Substitutions in a nanobody designed against endoribonuclease MazF3

The target is endoribonuclease MazF3, with the sequence: MRPIHIAQLDKARPVLILTREVVRPHLTNVTVAPITTTVRGLATEVPVDAVNGLNQPSVVSCDNTQTIPVCDLGRQIGYLLASQEPALAEAIGNAFDLDWVVA

The binder is a nanobody, with the starting sequence: QLQLVESGGGLVQPGGSLRLSCEASGFTISGEVMYWYRQAPGKQRELVAFIWTTGSAYYADSVKGRFTISRDNAKNTVYLQMNSLRPEDTAIYYCVTKAVSDGRYGKYWGKGTPVTVSS

Folding the sequences together gives this model.
């Protein structure tokens, strides 16, 4: 399951870790998507809530992905469920205009 | 096999009300975010509303205050209560979820239920 942490961005915000967990211990930077209660209804958003460790209904904003120093990553507060990974894949694909052709 | 079946659409006069239902099978909605989309003739599909697993809801600005989404996990069913209907609400309404079925991730759409608002 993909971890959710507090991170220091423009201010302290929840973030979803996008960088693969197997390589994270070896890196000095990590790519994250911020989590916000400001919902716009976009195909680039993934709904998350208390099941994921958020205290309010929120969305992962895949339009606002960032690479930050690991030192700006705070404590873990939850995780994205394995069942939610397909929604994340779609949101990332929409955010970067990826082709979803399936062989 | 994951299926979504919408019902409750029809012809209604402006100012009228309809309640749409979406019965799910092949998965349990209790752990899923459920969506209503609509598509008017010649228009792109647009998001109408969605409901978090906890029961909180998001509404598009065009329907806020008039439409209410709800879920009944025991009946594996999602509802859309549409009040104060306007001609611009005329569309085919689709129930949608994002899930894995038969080892494949997808956005799963119901067949749609047509709603016509006309005098």
């Amino acid at each position: 399951m993909r971890p959710i942490h507090i991170a220091q961005l423009d201010k302290a915000r929840p973030v979803l870790i996008l960088t693969r967990e197997v390589v994270r211990p070896h890196l000095t930077n990590v790519t994250v998507a911020p989590i916000t209660t400001t919902v716009r209804g976009l195909a680039t958003e993934v709904p998350v809530d208390a099941v994921n460790g958020l205290n309010q209904p929120s969305v992962v904003s895949c339009d606002n992905t960032q690479t930050i120093p690991v030192c700006d990553l705070g404590r873990q507060i939850g995780y994205l469920l394995a069942s939610q990974e397909p929604a994340l894949a779609e949101a990332i694909g929409n955010a970067f205009d990826l082709d979803w052709v399936v062989a | 096999q994951l299926q979504l079946v919408e019902s409750g659409g029809g012809l209604v006069q402006p100012g009228g009300s309809l309640r749409l239902s979406c019965e799910a099978s092949g998965f349990t909605i209790s752990g899923e975010v459920m969506y209503w989309y609509r598509q008017a003739p010649g228009k792109q599909r647009e998001l109408v509303a969605f409901i978090w697993t906890t029961g909180s809801a998001y509404y598009a600005d065009s329907v806020k205050g008039r439409f209410t989404i709800s879920r009944d996990n025991a009946k594996n069913t999602v509802y859309l209560q549409m009040n104060s209907l306007r001609p611009e609400d005329t569309a085919i309404y689709y129930c949608v979820t994002k899930a894995v079925s038969d080892g494949r991730y997808g956005k799963y759409w119901g067949k749609g239920t047509p709603v016509t608002v006309s005098s």

All structures and effects on binding described here come from computed models of the complex, not from measurement.

The first mutant carries T54H in CDR2 of the binder (numbered sequentially along the chain), and owing to this substitution the complex is predicted to weaken. Thr54 rests against the target's Asp49, and histidine keeps that contact while also reaching the target's Pro57. The added contact does not explain the decline, although a bulkier ring may be harder to accommodate in this loop. The starting design remains the current lead.

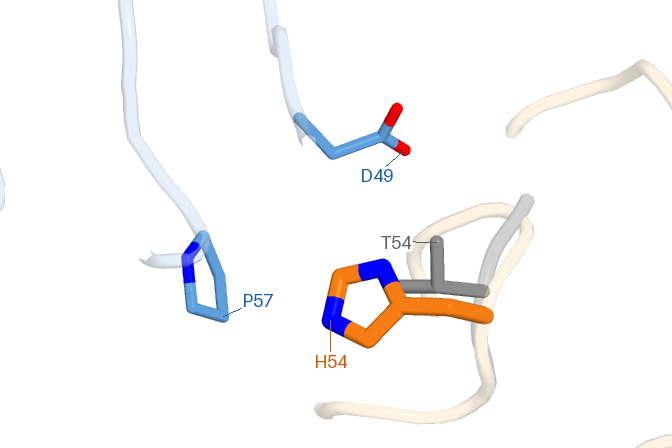
T54H is shown beside Asp49 and Pro57, with the old side chain in gray, the new one in orange and the target's residues in blue. The close-ups each come from a single predicted structure, whose polar contacts are dashed; the discussion ignores those that don't recur across predictions.

With Y58D, also in CDR2, predicted affinity falls far below that of the current lead. Tyr58 lies against a target loop formed by Val39, Arg40 and Gly41, and it hydrogen-bonds to the backbone of Arg40. The aspartate mutant cannot be placed reliably on the target. A short, charged side chain presumably can neither cover the loop nor reach its backbone as tyrosine does.

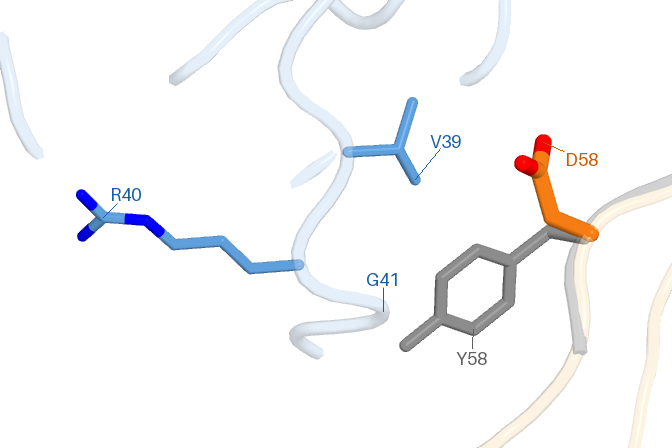
Y58D is laid onto the earlier design's pose, beside target residues Val39, Arg40 and Gly41.

Y105N in the binder's CDR3 greatly strengthens predicted binding. Tyr105 sits against Pro86, Ala87 and Glu90 of a target helix, with hydrogen bonds to Glu90 and the Pro86 backbone, whereas asparagine only grazes the target's Glu90, Val101 and Val102. These sparser contacts do not account for the gain. One possibility is that removing the large ring lets CDR3 settle more comfortably against the target. This mutant becomes the current lead.

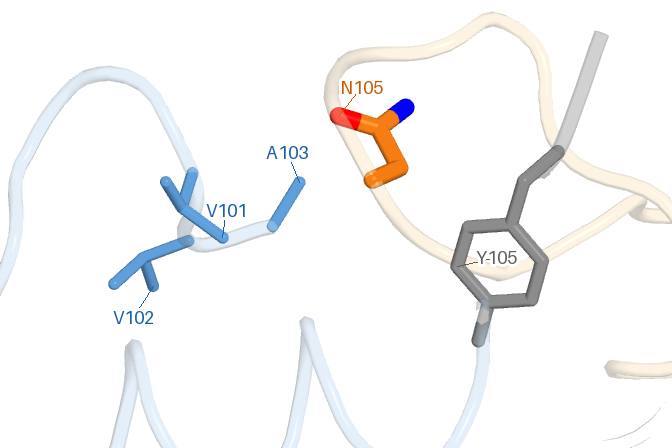
Y105N is shown with the old binder laid onto the new pose, near target residues Val101, Val102 and Ala103.

E32S, within CDR1, strongly disfavors binding in the model. Glu32 makes only a glancing contact with the target's Ser83, and serine has no persistent partner on the target, although the binder's Asn105 now meets the target's Pro86. Such small changes leave the size of the loss unexplained, and the substitution is not retained.

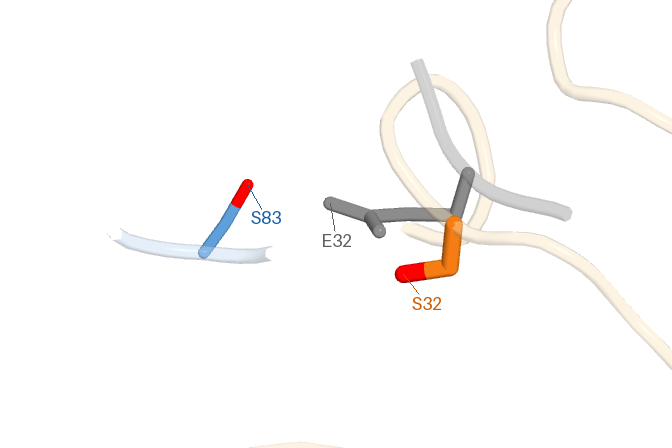
E32S is shown with the target's Ser83.

Owing to S56G in CDR2, the modelled complex weakens. Ser56 leans on the target's Pro57, and glycine, which has no side chain, does not maintain the contact. The loss of this small packing surface is a likely cause, and the greater backbone freedom of glycine may also loosen the loop. Serine is kept.

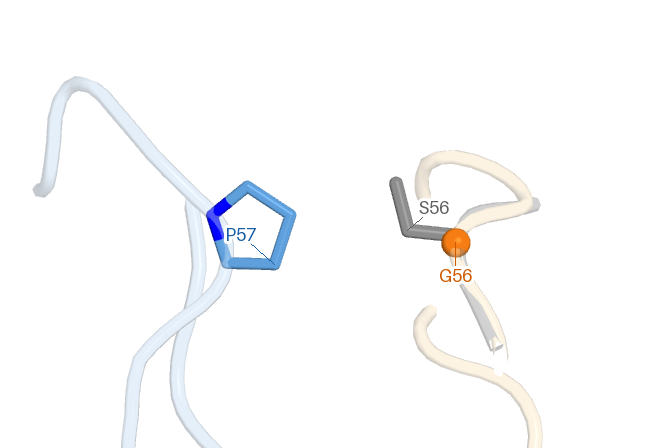
S56G is shown with the target's Pro57.

For the double mutant W52E and N105E, computed affinity declines sharply from the current lead. The binder's Trp52 spreads across Val39, Pro47, Asp49, Pro57 and Ser58 of the target and hydrogen-bonds to the backbone of its Val48 and Ser58, while Asn105 is only lightly engaged. With both glutamates present, no dependable binding arrangement emerges. Replacing the broad indole with a negative charge near the target's Asp49 is plausibly costly, but so is adding one near its Glu90, and the two effects cannot be separated.

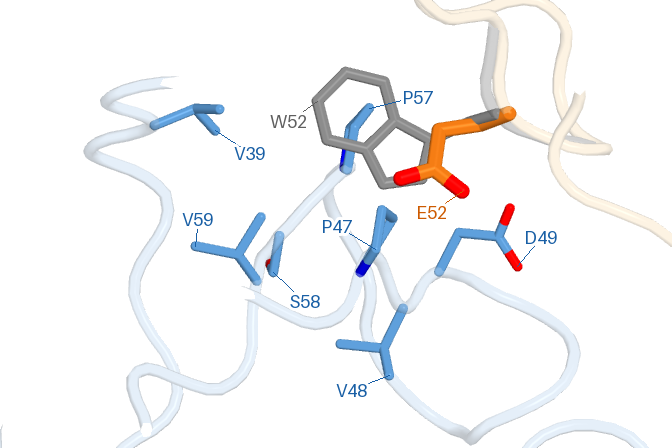
W52E is laid onto the earlier design's pose, among target residues Val39, Pro47, Val48, Asp49, Pro57, Ser58 and Val59.

V33L and T53V together in the binder are predicted to weaken binding severely. In the current lead, Val33 of CDR1 touches the target's Pro47, and Thr53 of CDR2 hydrogen-bonds to the target's Asp49 through both its backbone and its side chain. The mutant's position on the target is uncertain. Valine resembles threonine in shape but lacks the hydroxyl, and leucine may crowd the proline, so either substitution or both could be responsible.

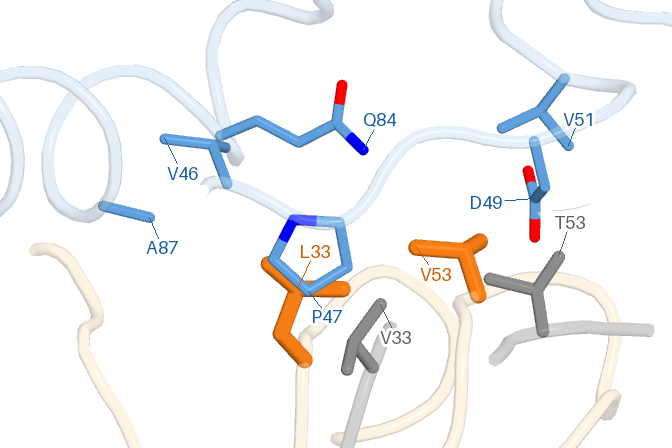
V33L and T53V are shown with target residues Val46, Pro47, Asp49, Val51, Gln84 and Ala87.

Y58D, now made in the lead that carries Asn105, again strongly disfavors predicted binding. Tyr58 still covers the target loop from Val39 to Gly41 in this lead, and with aspartate the model once more finds no convincing fit. The earlier improvement in CDR3 apparently does not relieve the binder of its dependence on this CDR2 contact.

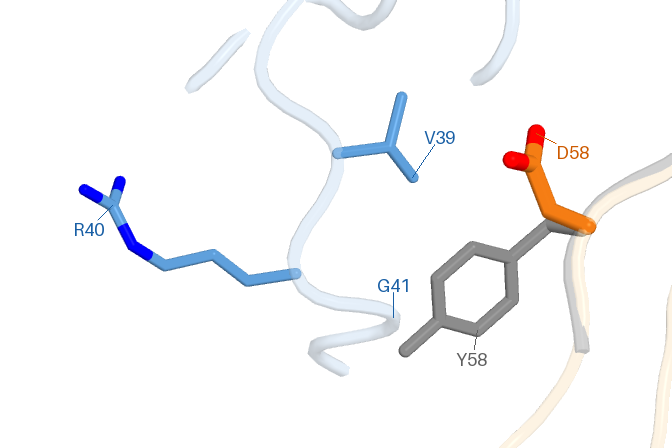
Y58D is superposed on the earlier design's pose, with the target's Val39, Arg40 and Gly41.

With Y58N, the complex is expected to become much weaker. Asparagine is close to aspartate in size but is neutral, and it too leaves the binder without a well-defined placement. Negative charge alone is therefore unlikely to explain the aspartate results. The shared problem is more probably the loss of the ring against the target loop and of the hydrogen bond to its Arg40 backbone.

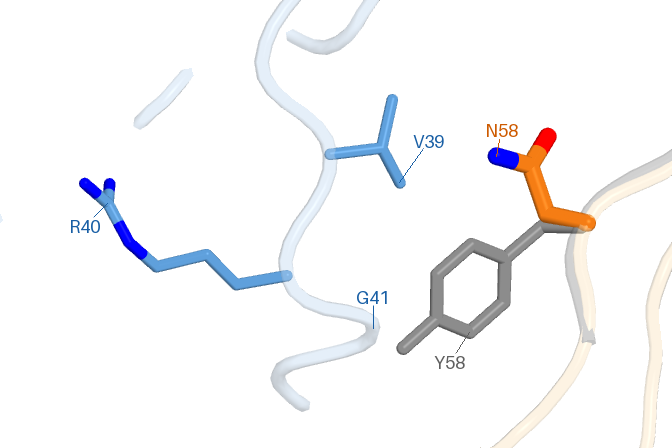
Y58N is laid onto the earlier design's pose, next to target residues Val39, Arg40 and Gly41.

Predicted affinity improves on the current lead with K98Y in CDR3. Lys98 contacts the target's Ala87 and forms a salt bridge with its Glu90. Tyrosine exchanges the salt bridge for a hydrogen bond to Glu90 and lies across both Pro86 and Ala87. Elsewhere, the binder's Tyr35 meets the target's Pro47, its Val100 meets the target's Ser83, and its Asn105 hydrogen-bonds to the backbone of the target's Ala82. The ring seems to suit this nonpolar patch of helix while its hydroxyl still serves the glutamate. K98Y is carried forward with Y105N.

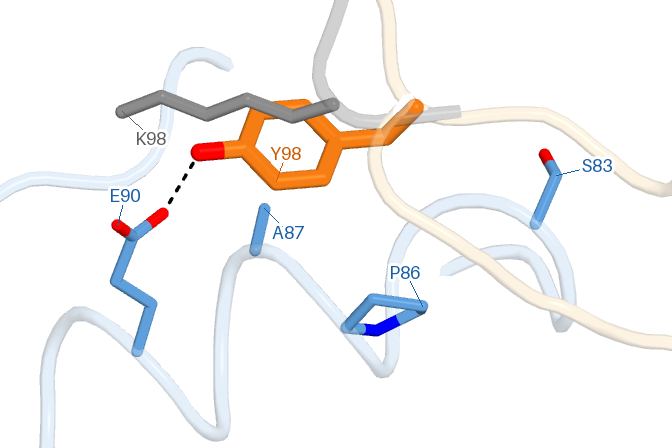
K98Y is shown with target residues Ser83, Pro86, Ala87 and Glu90.

Y58Q in the binder greatly weakens modelled binding. Glutamine reaches farther than asparagine and can also donate a hydrogen bond, yet the contacts of Tyr58 with the target's Val39, Arg40 and Gly41 give way to a complex with no trustworthy geometry. A longer polar side chain thus appears to be a poor replacement for the flat, rigid ring.

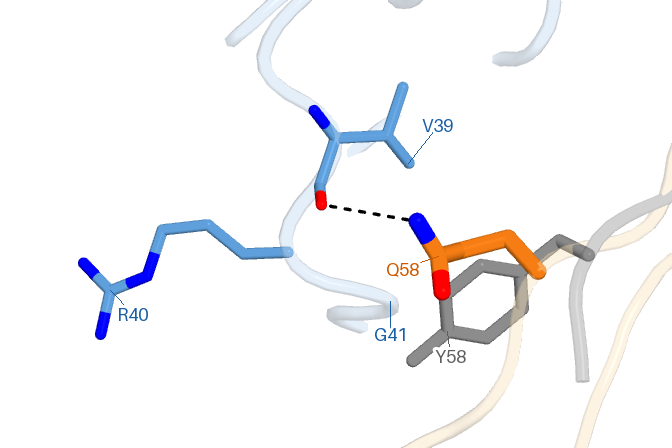
Y58Q is shown with target residues Val39, Arg40 and Gly41.

S56N, within the binding region of CDR2, has an essentially neutral influence on predicted binding. Asparagine rests on the target's Pro57 just as serine does. Taken with the glycine mutant, this suggests that keeping the proline contact matters more than which small polar side chain supplies it. The current lead retains Ser56.

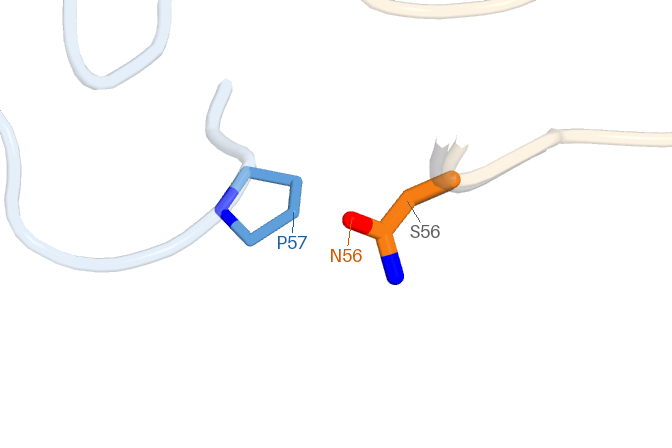
S56N is shown beside the target's Pro57.

As a result of Y98N, the computed complex weakens substantially. Asparagine still touches the target's Ala87 but loses the packing against Pro86 and the hydrogen bond to Glu90. The bond from the binder's Asn105 to the backbone of the target's Ala82 also disappears. Both lysine and tyrosine reach Glu90 from this position, so asparagine is probably too short, and Tyr98 stays.

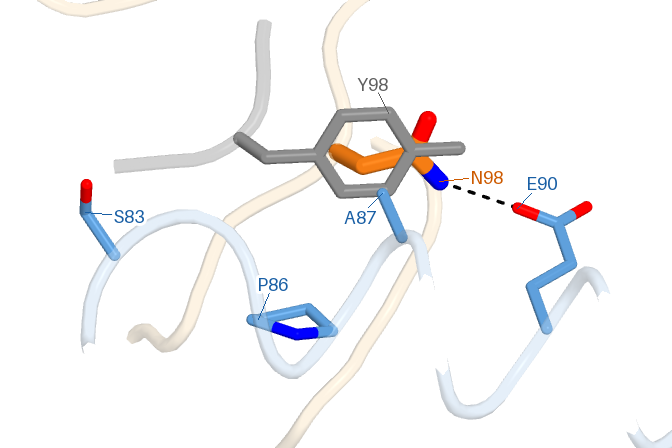
Y98N is shown with target residues Ser83, Pro86, Ala87 and Glu90.

The mutant combining E32Y and V100F has a higher predicted affinity than the current lead. Tyr32 only brushes the target's Ser83, as the glutamate does, and Phe100 touches that serine more lightly than the valine it replaces. The new interaction lies elsewhere, in a hydrogen bond from the binder's Asn105 to the Ser83 backbone. The aromatic residues may act indirectly by shaping the binding loops, but neither can be credited alone. Both enter the current lead.

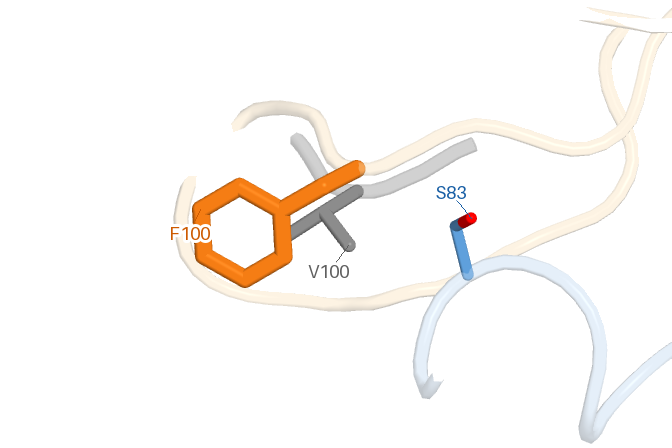
V100F is shown with the target's Ser83.

S56L and Y58R in the binder's CDR2 are together expected to weaken binding greatly. Ser56 and Tyr58 contact the target's Pro57 and its Val39 to Gly41 loop respectively, and with both replaced the binding mode is unresolved. Arginine removes the ring and would bring a positive charge near the target's Arg40. The result agrees with the other replacements of Tyr58, although a contribution from the bulkier leucine cannot be excluded.

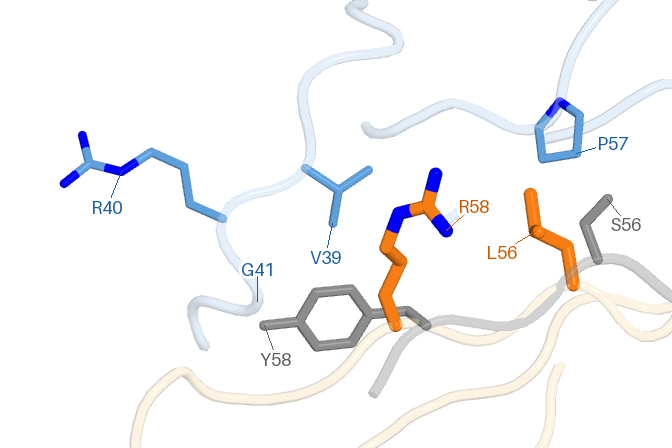
S56L and Y58R are shown with target residues Val39, Arg40, Gly41 and Pro57.

Y98L and K107A, both within CDR3, strongly disfavor predicted binding. In the current lead, the target's Glu90 accepts a hydrogen bond from Tyr98 and forms a salt bridge with Lys107. Leucine and alanine can provide neither, and the mutant has no reliable placement on the target. Leaving the glutamate without these partners is a reasonable explanation, though the share of each substitution is unknown. Neither is adopted.

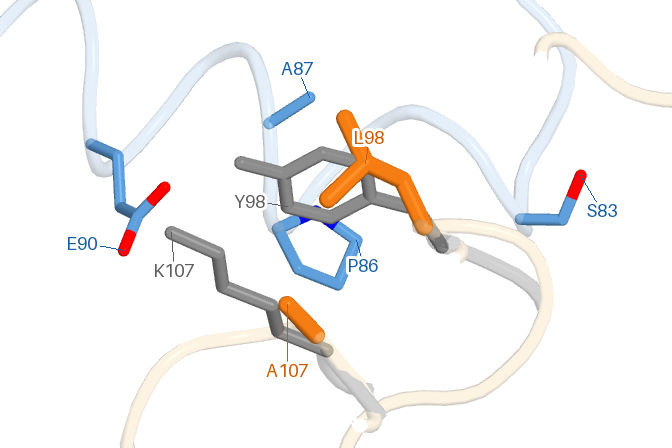
Y98L and K107A are laid onto the earlier design's pose, with target residues Ser83, Pro86, Ala87 and Glu90.

The best design overall carries E32Y, K98Y, V100F and Y105N. It is predicted to bind far better than the starting design, and its interface is modelled with confidence. Its sequence is: QLQLVESGGGLVQPGGSLRLSCEASGFTISGYVMYWYRQAPGKQRELVAFIWTTGSAYYADSVKGRFTISRDNAKNTVYLQMNSLRPEDTAIYYCVTYAFSDGRNGKYWGKGTPVTVSS

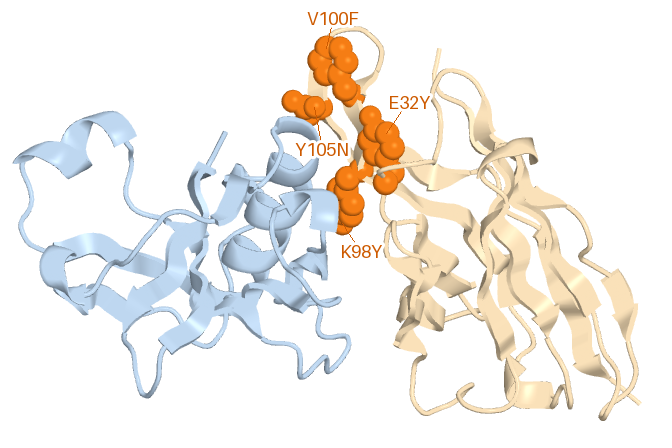
The whole final complex is shown with the target in pale blue, the binder in pale orange and the side chains that differ from the start as orange spheres.

The predictions favor a binder that holds two parts of MazF3. At the first, a surface of loops and strands, CDR2 supplies aromatic residues that both pack and hydrogen-bond to the target backbone: Tyr58 along the target's Val39 to Gly41, and Trp52 around its Pro47 and Pro57. Beside them, the binder's Thr53 offers a hydroxyl to the target's Asp49, its compact Val33 meets Pro47, and either serine or asparagine at position 56 maintains contact with Pro57. The evidence is firmest for Tyr58, since Trp52, Thr53 and Val33 are changed only in double mutants.

At the second, the target helix from Ala82 to Glu90, the models prefer tyrosine at binder position 98 to cover Pro86 and Ala87 and to share Glu90 with the binder's Lys107. They prefer asparagine to tyrosine at position 105, where in the final design it bonds to the backbone of the target's Ala82 and Ser83. The binder's Tyr32 and Phe100 are favored as a pair despite little direct contact. The predictions argue against nonaromatic polar residues at binder position 58, glycine at 56, histidine at 54, serine at 32, and substitutions that deprive the target's Glu90 of its partners at 98 and 107.